Q: What surface does this 77-residue minibinder cover on its target, a bacterial DUF35 domain-containing protein?

Target: MNNEIQEKLEKLAIMKSIPFCVGCYREAPTGFCPSCGSDDLAKFVRGEGMGWGTDWIIRSIVESELTPVNVDAAFENLIRSCYEENVSVLWMTLDAVTVAKEMDPVSWDIAKSEWLSQEEEEGIVKTFDNGASYFWCHELEKLLDAE

Starting binder: SKEERMEAIIQEMKAIMKERLDLYHRLRQLVAGVERVGPGSRNGKSYIAQAAEIEVRLEVLRGQLRALRAEYAEVSQ

Folding the sequences together gives this model.
């Protein structure tokens, strides 16, 4: 499932690009530079730019069409749904998530990262920037079906 | 009802996700314990055995989550 989304995004990126000769600085839609005949070509996307490979194109498409998952809110919502809302400390009743995040933010961030890793492994979320942002796979599928 | 079964599946998945969170936390503590006391020590060997049991349980939970997600998709049609 996650691999299928990646393959479809790569195909979409290729379809939205034009071969481009960097040396002659011109489009090469036939796969050969009309000036020098080179078949060693970059990819050009109108309005976006030029680059090698498809990864930058995939990121551009996804970021322009979808909003990244708010991973902080999603993880907090998960925790709030799994654990008791409050914790008793002496005479006080405190918000458990607030206490956890304030008292051990490192442990909180580690748990969040582990959760994201598991969700990515299971094909629920996907990242294109090494975990800097994530997207719901079901939204990626909807994007690809619309194409 | 369809909505009642979908909500029941969600609650089961949340319970599994909670256990997974708890187990990963305990696993981290066991690994830190092994580093502290040494893998050859009596306590180190105990921590390694407990970590191995947790890994087995985590795999069971992974399968249960996959099954519940599949059932949710089927019921939601």
């Amino acid at each position: 499932m996650n691999n299928e989304i990646q393959e479809k995004l790569e195909k979409l990126a290729i379809m939205k690009s034009i071969p481009f000769c960097v040396g002659c600085y011109r489009e090469a839609p036939t796969g050969f530079c009309p000036s020098c005949g080179s078949d060693d070509l970059a990819k050009f996307v109108r309005g976006e730019g030029m680059g090698w490979g498809t990864d930058w194109i995939i990121r551009s498409i996804v970021e322009s069409e979808l909003t990244p998952v708010n991973v902080d809110a999603a993880f907090e919502n998960l925790i709030r749904s799994c654990y008791e809302e409050n914790v008793s400390v002496l005479w006080m009743t405190l918000d458990a998530v607030t206490v956890a995040k304030e008292m051990d933010p490192v442990s909180w961030d580690i748990a969040k990262s582990e959760w994201l890793s598991q969700e990515e492994e299971e094909g629920i979320v996907k990242t294109f920037d090494n975990g800097a942002s994530y997207f719901w796979c079901h939204e990626l599928e909807k994007l690809l079906d619309a194409e | 009802s369809k909505e009642e079964r979908m909500e029941a599946i969600i609650q089961e998945m949340k319970a599994i996700m909670k256990e997974r969170l708890d187990l990963y936390h305990r696993l981290r503590q066991l690994v830190a314990g092994v580093e502290r006391v040494g893998p050859g020590s009596r306590n180190g060997k105990s921590y390694i055995a407990q970590a191995a049991e947790i890994e087995v349980r985590l795999e069971v939970l992974r399968g249960q989550l996959r099954a519940l997600r599949a059932e949710y998709a089927e019921v939601s049609q």

A: It covers a mostly helical surface, with a hydrophobic patch around target Phe75, Leu78, Ile79 and Tyr83, and an acidic stretch comprising Glu114, Glu119, Glu121 and Glu122. All structures and effects here come from comparing computed predictions, not from measurements.

Q: How does p.Leu21Phe, in the binder's first helix, alter the interaction?

A: The predicted interaction is enhanced. Leucine touches target Phe75 and Ile79; phenylalanine also reaches Leu78, Tyr83 and Trp115, probably filling the hydrophobic patch better. Binder Lys18 gains a backbone hydrogen bond to target Tyr83. This mutant becomes the running best.

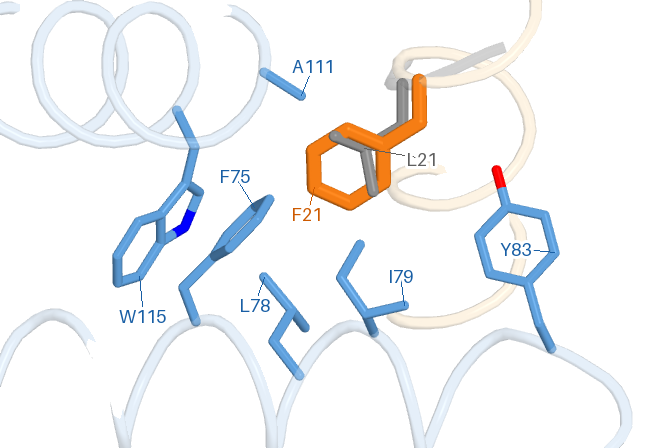
Binder p.Leu21Phe, old side chain gray and new orange, with target residues including Phe75 and Trp115 in blue. Throughout, dashed lines are the polar contacts of just the one model drawn; the text follows the consensus of the predictions, so the two can differ.

Q: True or false: adding p.Asp22Glu and p.Arg62Trp leaves binding about equal?

A: False; predicted binding is far worse. Binder Asp22 hydrogen-bonds to target Tyr83, while Arg62, on the binder's second helix, forms salt bridges with target Glu121 and Glu122. The mutant cannot be placed reliably, and neither mutation can be singled out.

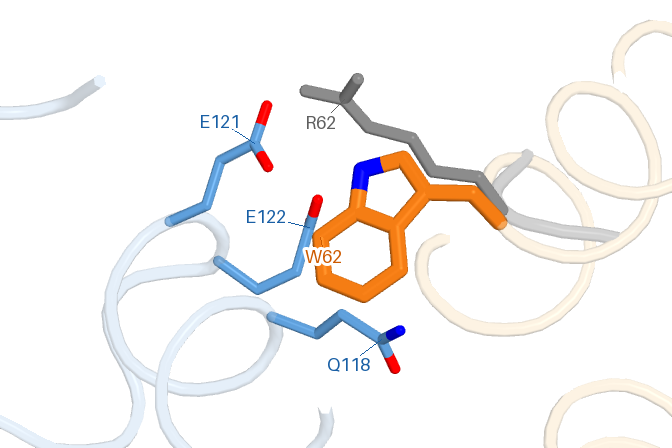
Binder p.Arg62Trp overlaid on the earlier pose, near target Gln118, Glu121 and Glu122.

Q: Weaker or stronger with p.Met13Leu?

A: Neither, in the prediction. Neither side chain at this first-helix position steadily touches the target, and methionine stays.

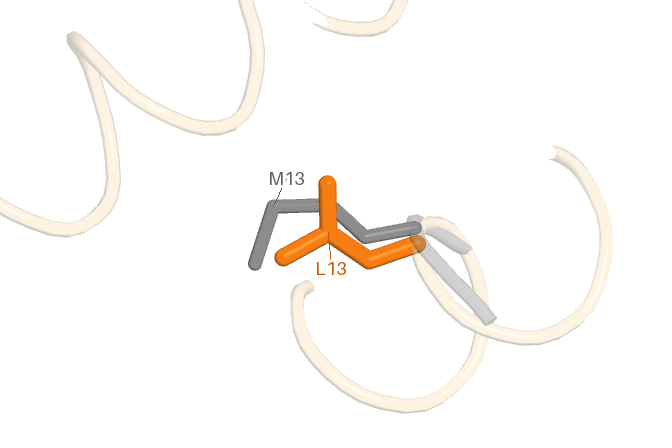
Binder p.Met13Leu, with no target residue close enough to draw.

Q: Does the first-helix mutant p.Lys18Tyr bind more tightly than the running best?

A: No; modelled binding is far weaker. Binder Lys18 lies against target Cys82 and Tyr83, whereas tyrosine yields no dependable arrangement. A rigid ring may fit poorly where a flexible chain sits.

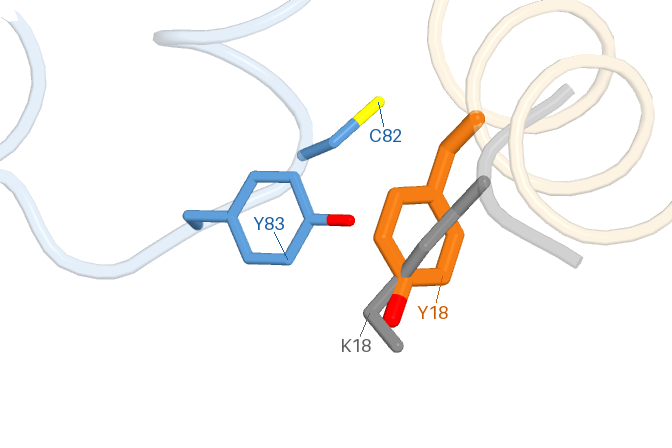
Binder p.Lys18Tyr beside target Cys82 and Tyr83.

Q: Is it correct that p.Asp22Met outperforms the running best?

A: No, it is predicted to underperform. Methionine trades the hydrogen bond to target Tyr83 for packing against Cys82 and Tyr83. The binder shifts, gaining contacts with target Ile124, His138 and Lys142 but losing those with Leu78 and Ser81. Aspartate's hydrogen bond may help position the first helix.

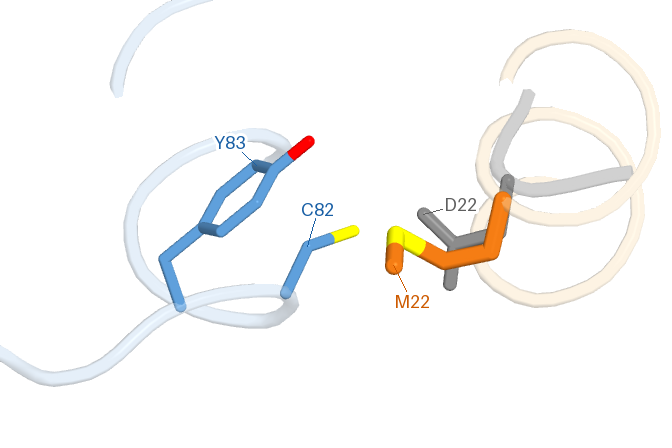
Binder p.Asp22Met near target Cys82 and Tyr83, with the old binder overlaid on the new pose.

Q: Is p.Phe21Leu with p.Glu35Ala going to bind worse?

A: Yes, far worse by prediction, with no trustworthy placement. Losing the ring probably hurts, but the starting binder docks with leucine there. Binder Glu35 has no steady target contact, so the contacts leave the size of the drop unexplained.

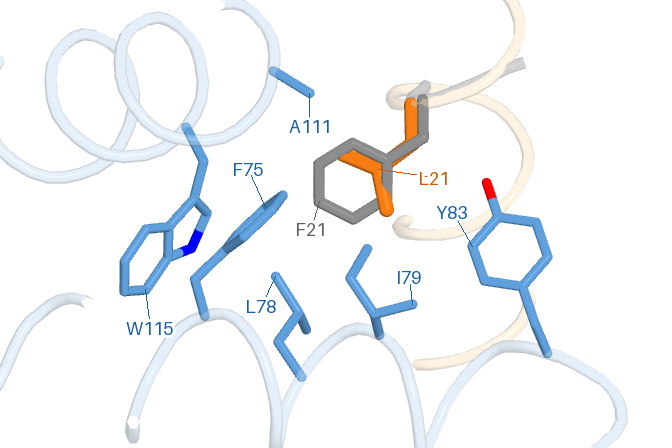
Binder p.Phe21Leu among target Phe75, Leu78, Ile79, Tyr83 and Trp115.

Q: How does p.Phe21Leu with p.Arg62Lys alter the interaction?

A: The computed interaction is diminished. Leucine gives up target Leu78, Tyr83 and Trp115, while lysine keeps the salt bridge to target Glu121 but not Glu122. The lost packing is a plausible cause, given phenylalanine's earlier benefit.

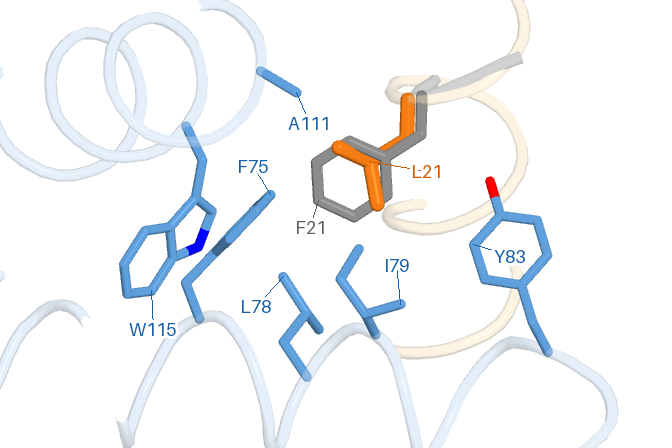
Binder p.Phe21Leu facing target Phe75, Ile79 and Trp115.

Q: True or false: the p.Lys14Ile mutant and the running best bind about equally?

A: True, as modelled. This first-helix isoleucine keeps contact with target Ser81 and adds Cys82, but binder Lys18 loses its backbone hydrogen bond. The changes may cancel, and the mutation is not kept.

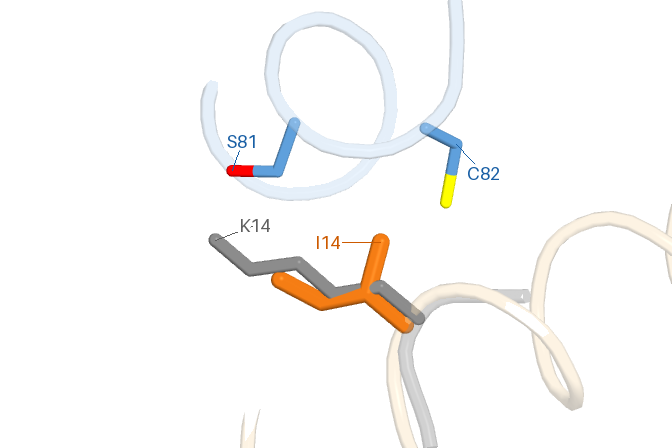
Binder p.Lys14Ile beside target Ser81 and Cys82.

Q: Weaker or stronger with p.Tyr24His and p.Arg62Lys?

A: Stronger, by prediction, and both enter the running best. On the first helix, histidine retains tyrosine's contact with target Glu114 and hydrogen bond to Gln118, but no longer packs against Gln118. Binder positions 62 and 20 lose salt bridges to target Glu122 and Glu119, respectively. These losses do not explain the gain, and neither mutation can take sole credit.

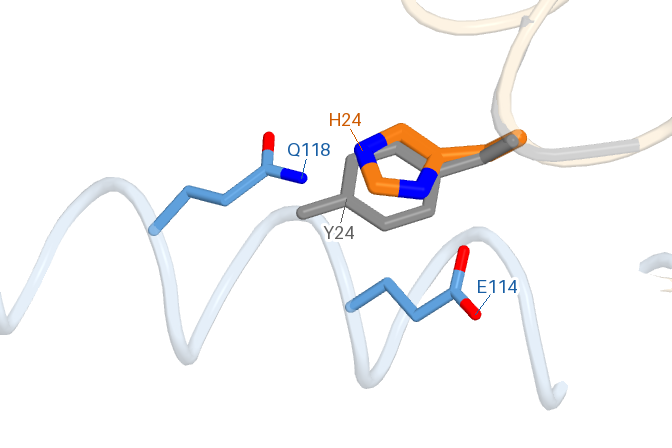
Binder p.Tyr24His beside target Glu114 and Gln118.

Q: Does the p.Lys18Trp mutant bind more tightly?

A: No; binding is expected to be far weaker. Lysine's fit against target Cys82 and Tyr83 gives way to an uncertain placement of the binder, perhaps because tryptophan is too bulky.

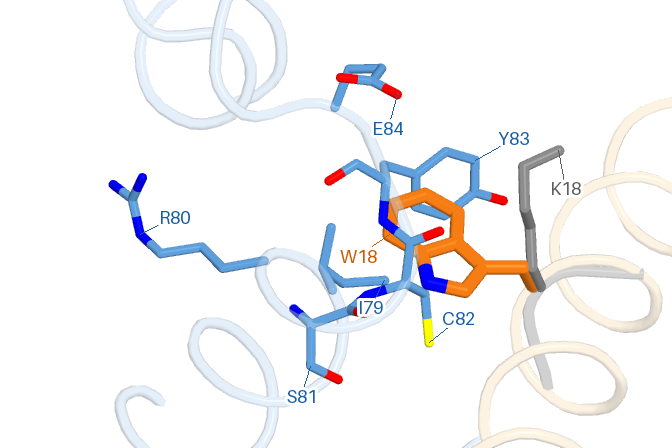
Binder p.Lys18Trp overlaid on the earlier pose, near target Ile79 through Glu84.

Q: Is it correct that p.Lys14Leu with p.Arg28Tyr outperforms the running best?

A: No, it underperforms in the prediction. Leucine adds contact with target Cys82. Tyrosine, on the first helix, still touches target Ile110 but loses arginine's salt bridge to Glu114. Since isoleucine is tolerated at binder position 14, the lost bridge is the likelier cause, though it is not isolated.

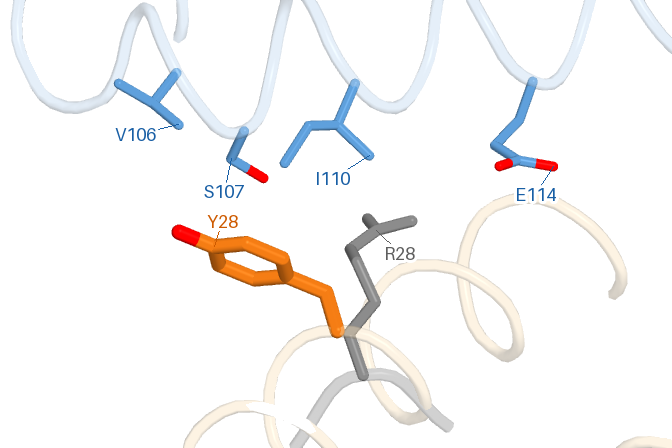
Binder p.Arg28Tyr near target Ser107, Ile110 and Glu114.

Q: Is p.Arg20Ser with p.Asp22Trp going to bind worse?

A: Yes, computed binding is far worse. Binder Arg20 and Asp22 hydrogen-bond to target Gln118 and Tyr83, respectively, and the mutant finds no convincing position. Losing either bond, or adding tryptophan's bulk, could be responsible.

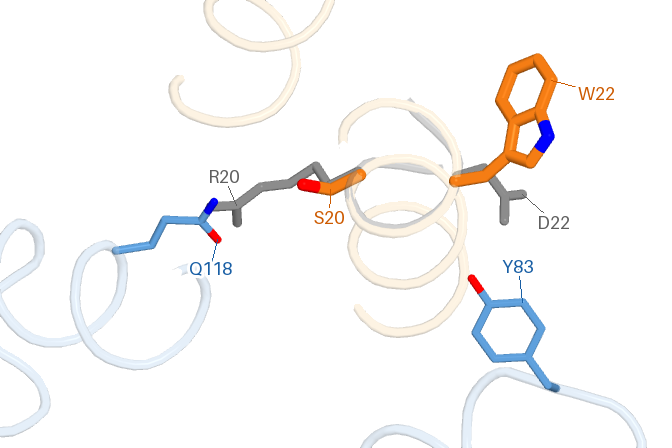
Binder p.Arg20Ser and p.Asp22Trp overlaid on the earlier pose, with target Tyr83 and Gln118.

Q: How does p.His24Arg alter the interaction?

A: The modelled interaction is enhanced. Arginine gives up histidine's hydrogen bond to target Gln118 but adds a salt bridge to Glu114 while still resting against it. Binder Arg20 also gains packing against target Gln118. Positive charge probably suits this acidic stretch, and the mutant becomes the running best.

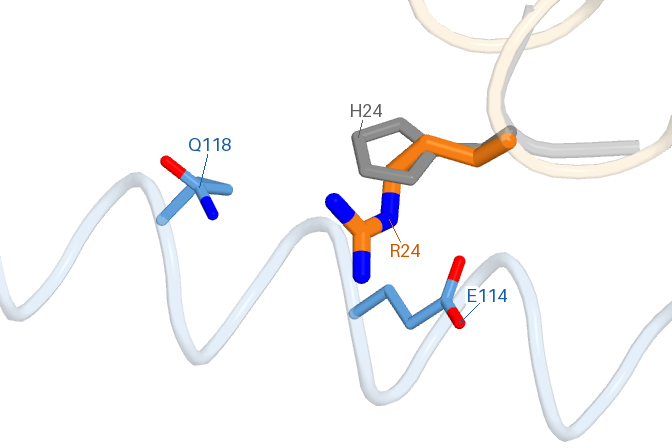
Binder p.His24Arg beside target Glu114 and Gln118.

Q: True or false: p.Lys18Glu with p.Phe21Tyr leaves binding about equal?

A: False; predicted binding is far worse, and the docking is unreliable. Glutamate reverses the charge beside target Cys82 and Tyr83, while tyrosine brings a hydroxyl to the hydrophobic patch. Either could be costly.

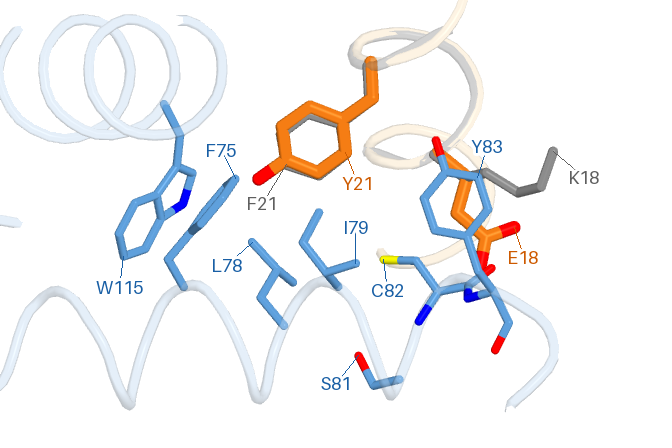
Binder p.Lys18Glu and p.Phe21Tyr overlaid on the earlier pose, near target Phe75, Cys82, Tyr83 and Trp115.

Q: Weaker or stronger with p.Lys62Tyr?

A: Weaker, as computed. The salt bridge to target Glu121 is replaced by packing against Gln118, suggesting that charge is worth more here than an aromatic contact.

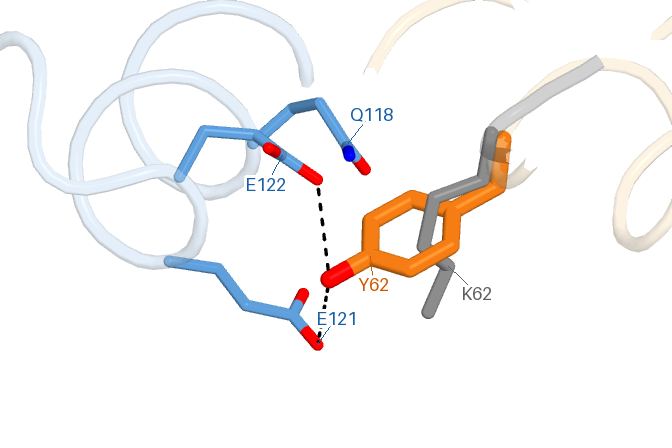
Binder p.Lys62Tyr near target Gln118, Glu121 and Glu122.

Q: With binder Arg24 now present, does p.Lys18Trp tighten binding?

A: No; predicted binding is again far weaker. No credible arrangement replaces lysine's contacts with target Cys82 and Tyr83, so the added salt bridge apparently cannot compensate.

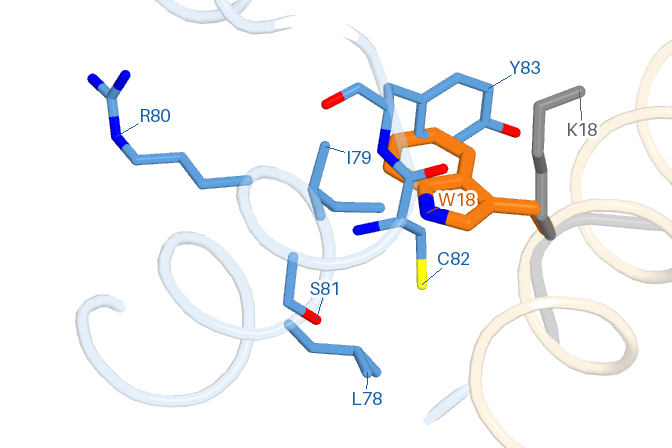
Binder p.Lys18Trp overlaid on the earlier pose, near target Leu78 through Tyr83.

Q: Is it correct that p.Lys18Leu with p.Arg69Val outperforms the running best?

A: No, it is predicted to fall far short, with no settled placement. Leucine replaces the lysine beside target Tyr83, and valine removes a second-helix arginine that pairs with target Glu119 and touches Ile124. Their effects cannot be separated.

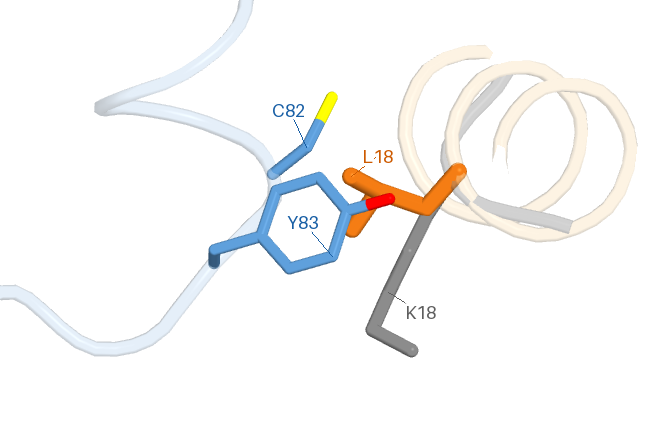
Binder p.Lys18Leu overlaid on the earlier pose, beside target Cys82 and Tyr83.

Q: Which design is best overall?

A: The one carrying p.Leu21Phe, p.Tyr24Arg and p.Arg62Lys. It has a confidently modelled interface and is predicted to bind far better than the start.

Final binder: SKEERMEAIIQEMKAIMKERFDLRHRLRQLVAGVERVGPGSRNGKSYIAQAAEIEVRLEVLKGQLRALRAEYAEVSQ

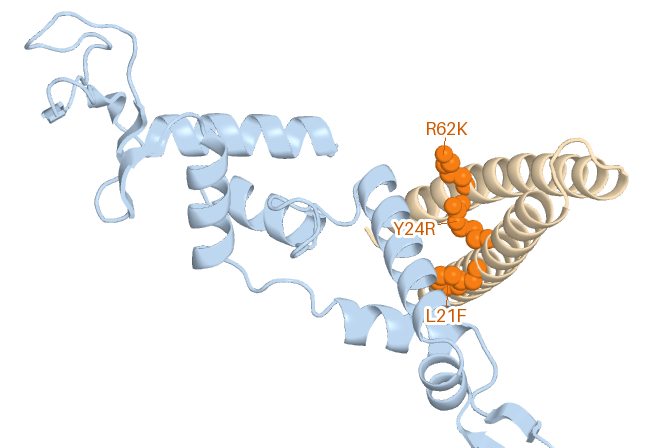
The final complex, target pale blue and binder pale orange, with side chains that differ from the start as orange spheres.

Q: What does this target want from a binder?

A: At the hydrophobic patch, the predictions favor phenylalanine at binder position 21, flanked by flexible Lys18 and hydrogen-bonding Asp22. Along the acidic stretch they favor positive side chains: binder Arg24 and Arg28 against target Glu114, and binder Lys62 against target Glu121. Binder Arg20, Arg66 and Arg69 add salt bridges, though none is tested alone. Binder positions 13 and 14 tolerate leucine and isoleucine, respectively, without benefit.

The predictions argue against aromatic rings at binder position 18, a return to leucine at 21, methionine at 22, and trading salt bridges to the target's glutamates for aromatic packing.